The target is the Mu-like prophage protein gp16 from Desulfocurvibacter africanus, or possibly one domain of it. The site is a mostly helical surface near its N-terminus, where acidic side chains lie beside a hydrophobic patch. The binder is a helical miniprotein of 76 residues.

Target sequence: MSTERRSLLAKIHVAKKQLGLSDDDYRTVLMEQFGQNSASYLTDGQLRKLVAHFRSLGWQDAPKARAKNDTHGRPSTLDSKRCDSRKRMMKKIEALLAEKGTDENGYIPWGYAASILKRQCGVERLEFASPEQLSGVIAALYRDAQRKGRETE

Starting binder sequence: SILRIMREVLREASPRQRRTARRLIRKYERLVRQGPSAENRRQIQVQLRLILTFFSRMKSPKIKRLVRELERLANN

Here is the predicted structure of the unmutated complex.
């Protein structure tokens, strides 16, 4: 087995795990895209296509430290072991973004909340905001929800 | 809505395709109901893209139109 093939198979194993794909989801991808029930039957070209497909699903090929290199703009505060007011406020922002995304049939990124923060306070990143500044972001998200007729919990 | 279109595709799918489609859609529904977290939103996006990929391989002109509408909603 070539070094490239070994590397591709390892990437596929890691990507499956990191994307949270069940065995059934994974088998569906293999059967639908390639007509195979195992990656061991795929050509090297097919393996490269599978890796590319996983990247299109959102897999990051070289995962960085989650807190510092989150490409979605996710604040590292959420990974803190301390449950303080800033972490609680970040969780509230997360909830409001998820509700907005569900209502709009899409995904609302952390950057949406960061843009509110920047407009209100000139602070570029949520993790650098004070509790008062985060409270302003929460209020803006709450007003948006009320304008759209959503009940917030 | 996204779920309504998915269910229309389910009705148009062949019996074999319908079994797989139903499993994929049920997972999407569970993820949406689990509530708001960044991790859950990521999983919803992964599941939606899996469903779009599966549906896009179906050859029916009606399904192709439904898939295009579903893609439009997913990008809003």
């Amino acid at each position: 087995m070539s070094t490239e093939r070994r590397s591709l198979l390892a990437k596929i194993h890691v990507a499956k795990k990191q994307l949270g794909l069940s065995d059934d989801d994974y088998r569906t991808v293999l059967m639908e895209q390639f007509g195979q029930n195992s990656a061991s039957y795929l050509t090297d070209g097919q393996l490269r296509k599978l890796v590319a497909h996983f990247r299109s699903l959102g897999w990051q090929d070289a995962p960085k430290a989650r807190a510092k290199n989150d490409t979605h703009g996710r604040p590292s505060t959420l990974d803190s072991k301390r449950c303080d007011s800033r972490k609680r406020m970040m969780k509230k922002i997360e909830a409001l973004l998820a509700e907005k995304g569900t209502d709009e049939n899409g995904y609302i990124p952390w950057g949406y909340a960061a843009s509110i923060l920047k407009r209100q306070c000139g602070v570029e990143r949520l993790e650098f905001a004070s509790p008062e500044q985060l409270s302003g972001v929460i209020a803006a998200l709450y007003r948006d929800a009320q304008r759209k007729g959503r009940e917030t919990e | 809505s996204i779920l309504r279109i998915m269910r229309e595709v389910l009705r148009e799918a062949s019996p074999r395709q319908r079994r797989t489609a139903r499993r994929l859609i049920r997972k999407y529904e569970r993820l949406v109901r689990q509530g708001p977290s960044a991790e859950n939103r990521r999983q919803i996006q992964v599941q939606l893209r899996l469903i779009l990929t599966f549906f896009s391989r179906m050859k029916s002109p009606k399904i192709k139109r439904l898939v295009r509408e579903l893609e439009r909603l997913a990008n809003n």

The site includes target residues Q18 and L19, a loop from G20 to S22, a helix bearing D24, D25, T28, E32 and Q33, and a later stretch around H53 and L57. All structures and binding effects described here are computed, not measured. Each round mutates the parent sequence, meaning the best design so far, and is judged against it. Mutated positions always belong to the binder.

## Round 1: position 49

Mutating R to V at position 49 is predicted to destabilize the complex greatly. In the parent sequence, R49 extends from the binder's third helix to lie against target L57, while the variant cannot be placed reliably. Arginine's long hydrocarbon stem can serve as a hydrophobic surface, and valine may be too short to replace it. R49 stays.

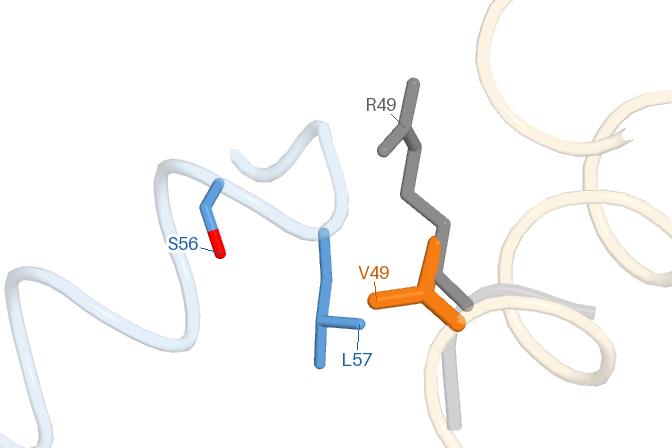
R to V at position 49 near target S56 and L57, with the old side chain gray, the new one orange and target residues blue. The close-ups each come from a single predicted structure, whose polar contacts are dashed; some don't hold up in repeat predictions, and the text doesn't count them.

## Round 2: position 57

Changing R to N at position 57 leaves predicted stability about the same. Binder R57, on the third helix, rests against target E32, forms a salt bridge with it and hydrogen bonds to its backbone. Asparagine offers just a hydrogen bond to E32, which suggests that a neutral polar contact is enough here. With no gain, the parent sequence stands.

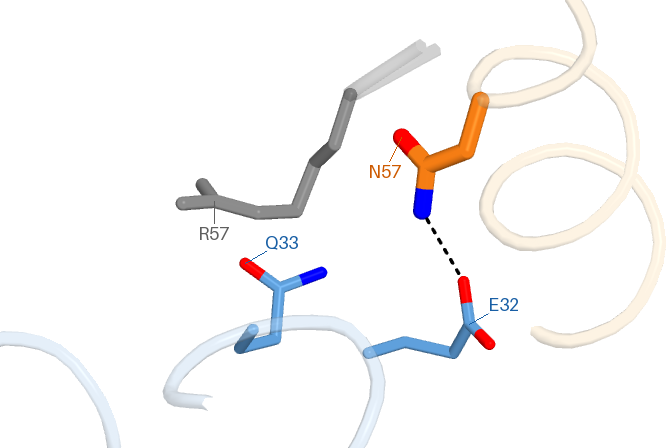
R to N at position 57, with target E32 and Q33.

## Round 3: position 42

The mutation of R to I at position 42 is expected to destabilize the complex. R42, also on the third helix, donates a hydrogen bond to the backbone of target Q18. An isoleucine side chain cannot do that, which may explain why the variant has no dependable binding geometry. Arginine is retained.

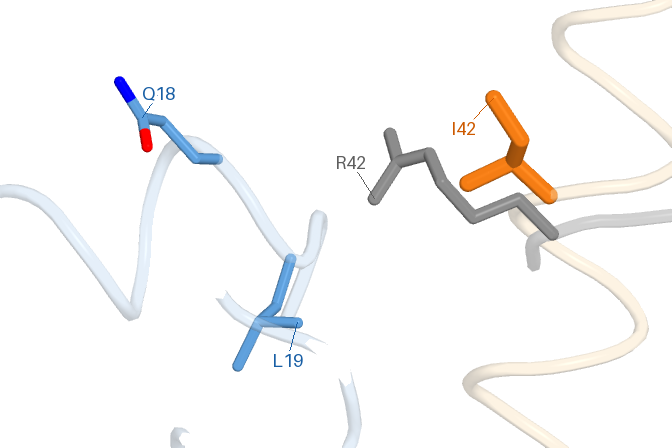
R to I at position 42, with target Q18 and L19.

## Round 4: positions 38, 42 and 54

This round combines A to H at position 38, R to L at position 42 and F to L at position 54, and is predicted to destabilize the complex. In the parent sequence, A38 has no consistent partner, R42 bonds to the target Q18 backbone and F54 leans on target E32. The variant's placement is uncertain. Losing R42 would fit the previous round, but the effects cannot be separated, and all three mutations are dropped.

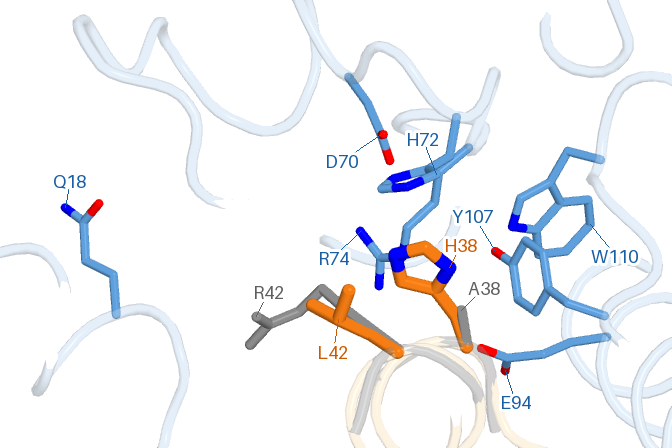
A to H at position 38 and R to L at position 42, overlaid on the parent's pose, with target residues including Q18, Y107 and W110.

## Round 5: position 27

Mutating K to R at position 27 is predicted to stabilize the complex. K27, on the second helix, forms a salt bridge with target D25. Arginine preserves it while also hydrogen bonding to the target's G20 backbone and lying against S22. Its broad guanidinium group probably helps by engaging the acid and the neighboring loop together.

The binder also repositions: its Q47 gains a hydrogen bond to target D25, while its R57 loses the salt bridge and close packing with E32. This variant becomes the parent sequence.

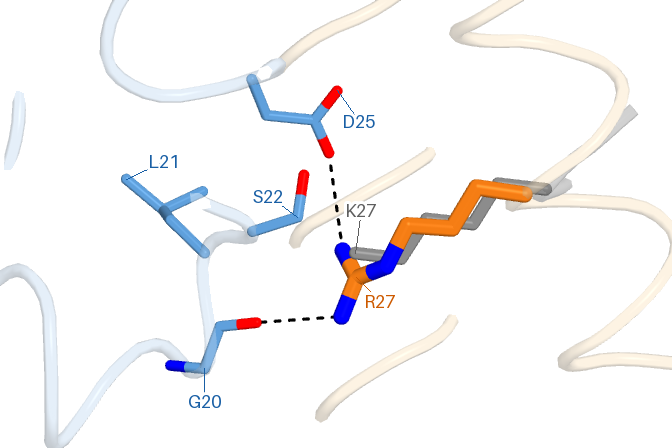
K to R at position 27, with target G20, L21, S22 and D25.

## Round 6: position 24

A large destabilization is predicted for L to N at position 24. Binder L24, on the second helix, only grazes target D25, yet the variant has no reliable docked arrangement. So light a contact does not explain the loss. Asparagine is polar and a poor helix former, so it may unsettle the binder itself. Leucine is kept.

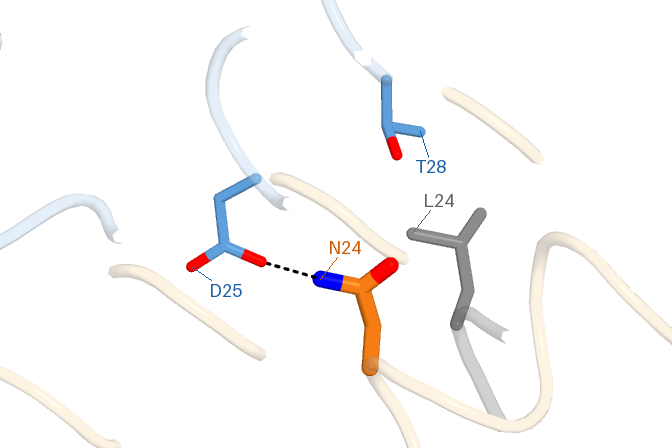
L to N at position 24, with target D25 and T28.

## Round 7: position 23

Replacing R with M at position 23 is predicted to destabilize the complex. From the second helix, R23 lies along target D24 and hydrogen bonds to T28. Methionine keeps the D24 contact but loses the hydrogen bond and brings no positive charge to this acidic surface. Length alone appears insufficient, and R23 remains.

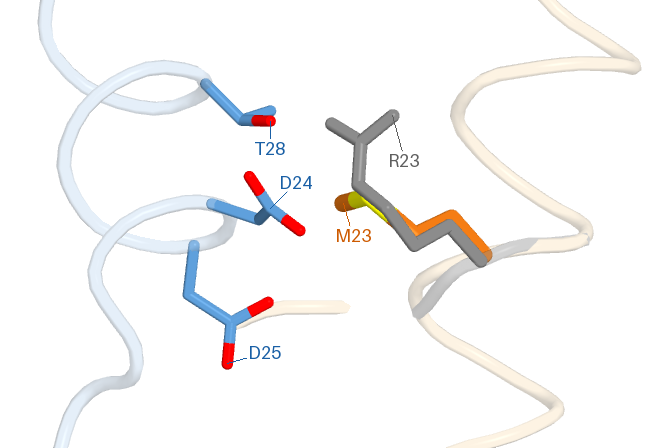
R to M at position 23, with target D24, D25 and T28.

## Round 8: position 43

With Q to K at position 43, the modelled complex is about as stable as before. Q43, on the third helix, hydrogen bonds to the backbone of target L19, whereas lysine finds no lasting partner. That bond seems to contribute little, a reminder that visible contacts differ in value. The parent sequence is unchanged.

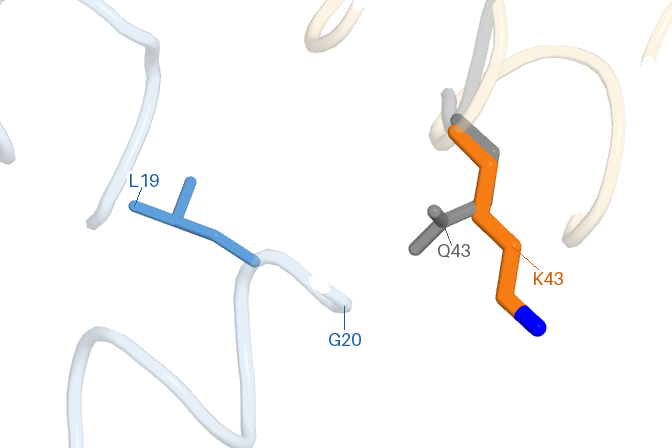
Q to K at position 43, with target L19 and G20.

## Round 9: position 27

Mutating R to I at position 27 is predicted to destabilize the complex severely. Isoleucine can reproduce neither arginine's salt bridge to target D25 nor its hydrogen bond to G20, and the binder's position becomes uncertain. Together with the lysine comparison, this points to a need for a long, positive side chain. R27 is kept.

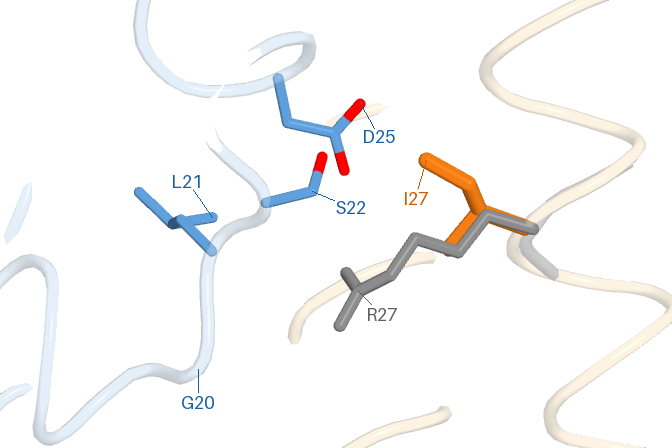
R to I at position 27, overlaid on the parent's pose, with target G20, L21, S22 and D25.

## Round 10: position 54

The change from F to A at position 54 is expected to destabilize the complex. The phenylalanine ring on the third helix covers part of target E32, while alanine makes no persistent contact. Binder L24 settles against target D25, but apparently cannot make up for the lost surface. The ring stays.

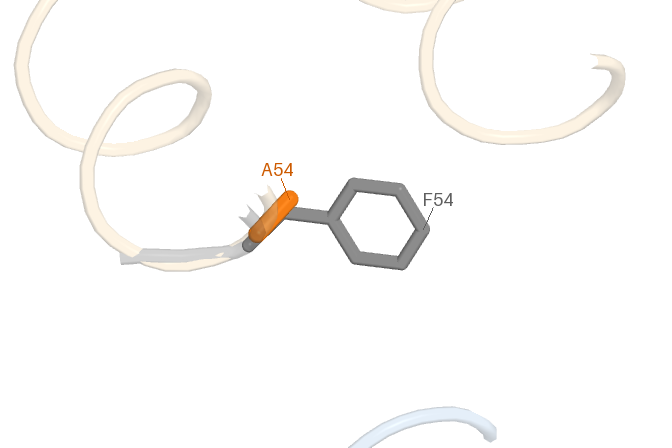
F to A at position 54, with the parent binder overlaid on the new pose and no target residue near enough to show.

## Round 11: positions 27, 43 and 54

Together, R to L at position 27, Q to N at position 43 and F to S at position 54 are predicted to destabilize the complex greatly. They replace the side chains that meet target D25 and its adjacent loop, the L19 backbone and E32, respectively, and no trustworthy arrangement emerges. Earlier single mutations make positions 27 and 54 the likelier causes, though this round isolates neither. None is carried forward.

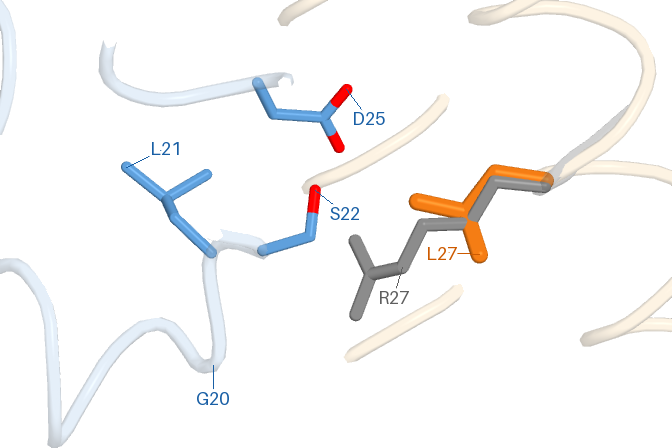
R to L at position 27, overlaid on the parent's pose, with target G20, L21, S22 and D25.

## Round 12: position 53

Mutating T to S at position 53 is predicted to stabilize the complex. T53, on the third helix, sits against target H53. Serine, smaller by a methyl group, only brushes target H53 and Q33, and the binder shifts. The contacts do not explain the gain, although less bulk may let the helix seat more comfortably. The parent sequence now carries S53 as well as R27.

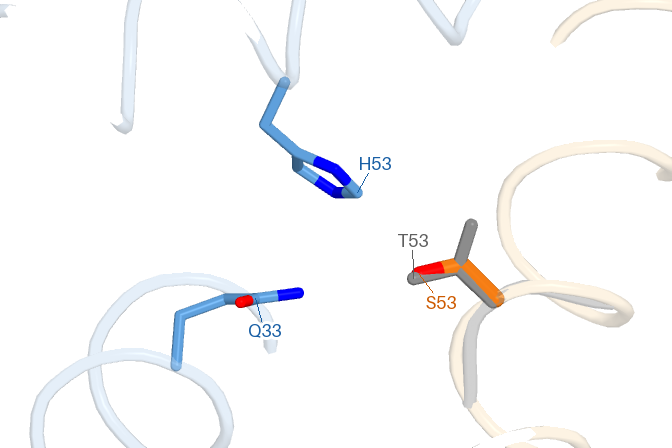
T to S at position 53, with the parent binder overlaid on the new pose, near target Q33 and H53.

## Round 13: position 46

For V to Y at position 46, the prediction is a strongly destabilized complex. V46, on the third helix, nestles against target L19 in the hydrophobic patch. The tyrosine variant cannot be docked with any certainty, plausibly because its large ring does not fit the space that valine fills. Valine is retained.

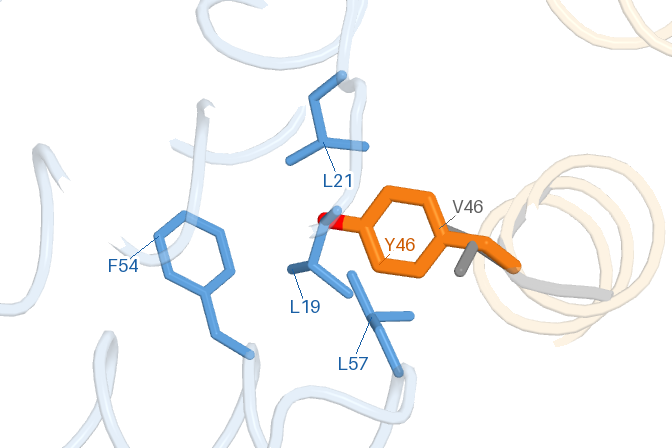
V to Y at position 46, overlaid on the parent's pose, with target L19, L21, F54 and L57.

## Round 14: positions 46, 50 and 57

Combining V to G at position 46, L to G at position 50 and R to S at position 57 is predicted to destabilize the complex sharply. In the parent sequence, V46 meets target L19, L50 meets D25 and L57, and R57 meets E32. The variant has no well-defined placement. Glycines remove hydrophobic surface and tend to loosen a helix, a likely explanation, though no single mutation can be blamed. All are discarded.

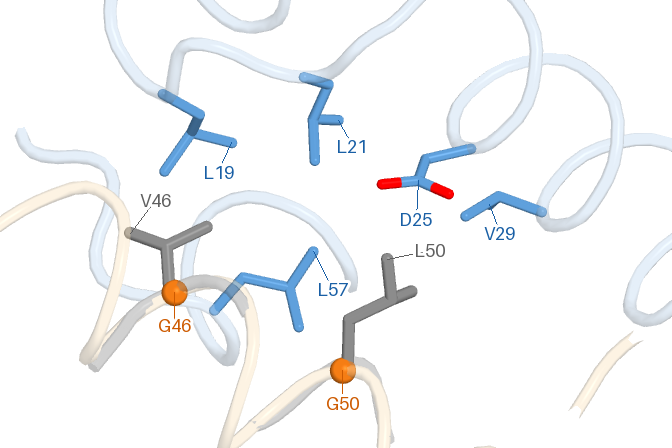
V to G at position 46 and L to G at position 50, overlaid on the parent's pose, with target L19, L21, D25, V29 and L57.

## Round 15: positions 24, 36 and 44

The combination of L to M at position 24, P to D at position 36 and I to V at position 44 is predicted to stabilize the complex. Where L24 rests on target D25, methionine lightly touches D25 and T28. Position 36, in a loop, makes no regular target contact before or after. On the third helix, valine loses the faint contact of I44 with target N105.

The binder moves, bringing its F54 against target T28. That added packing may help, but the gain cannot be assigned to any one mutation. All three enter the parent sequence.

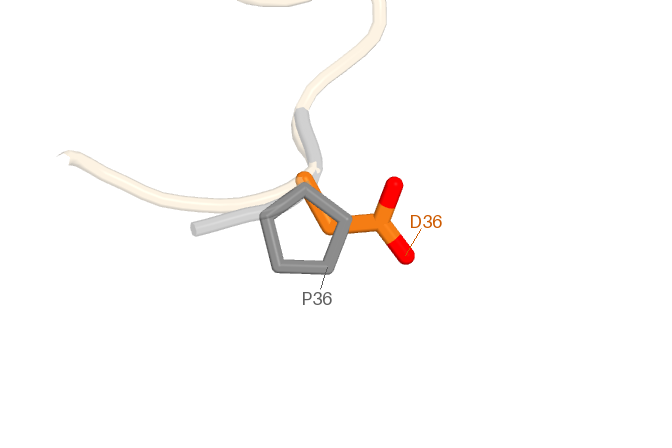
P to D at position 36, with the parent binder overlaid on the new pose and no target residue within drawing range.

## Round 16: position 54

Mutating F to Y at position 54 has essentially no effect on predicted stability. Both rings lie against target T28 and E32, and binder M24 draws closer to T28 in the variant. The ring seems to do the work, with no evident benefit from the hydroxyl. Phenylalanine stays.

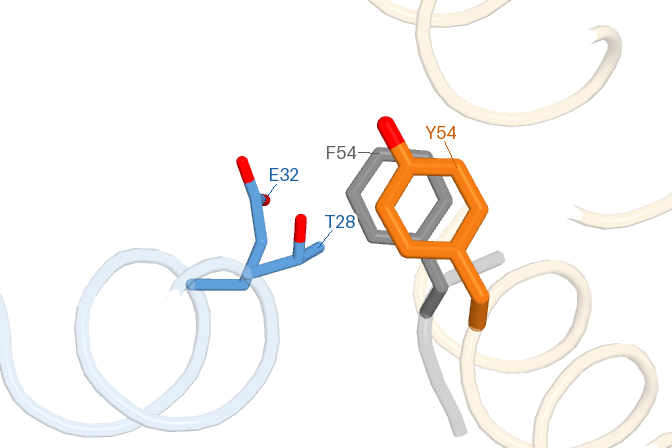
F to Y at position 54, with target T28 and E32.

## What the predictions favor

The best design is the one from round 15, carrying M24, R27, D36, V44 and S53. It is predicted to form a far more stable complex than the starting binder, with a confidently modelled interface.

Final binder sequence: SILRIMREVLREASPRQRRTARRMIRRYERLVRQGDSAENRRQVQVQLRLILSFFSRMKSPKIKRLVRELERLANN

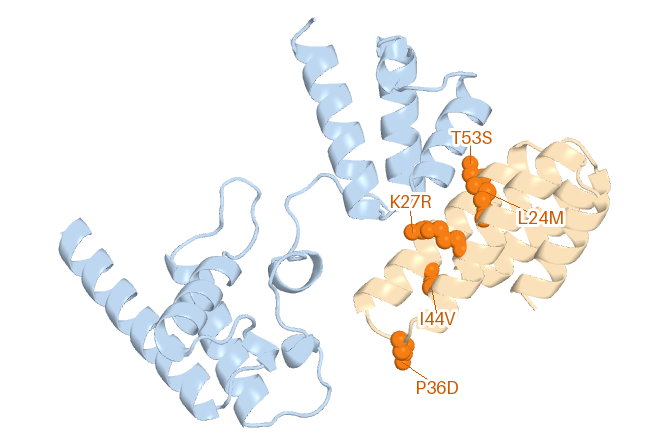
The final complex, with the target pale blue, the binder pale orange and side chains that differ from the start as orange spheres.

On the binder's second helix, the predictions favor arginines facing the target's acidic surface. R23 reaches target D24, D25 and T28, while R27 links D25 to the adjacent loop. On the third helix, they favor R42 as a donor to the target Q18 backbone, a compact hydrophobic residue at 46 against L19, the long R49 against L57, a small serine at 53 and an aromatic ring at 54 over T28 and E32. Binder L50 and Q47 also meet the target, though neither is tested alone.

Binder positions 43 and 57 each tolerate the polar alternative tried singly. The changes to avoid are hydrophobic replacements for the arginines at 23, 27, 42 and 49, asparagine at 24, a bulky ring at 46, alanine at 54 and, probably, glycines in the third helix.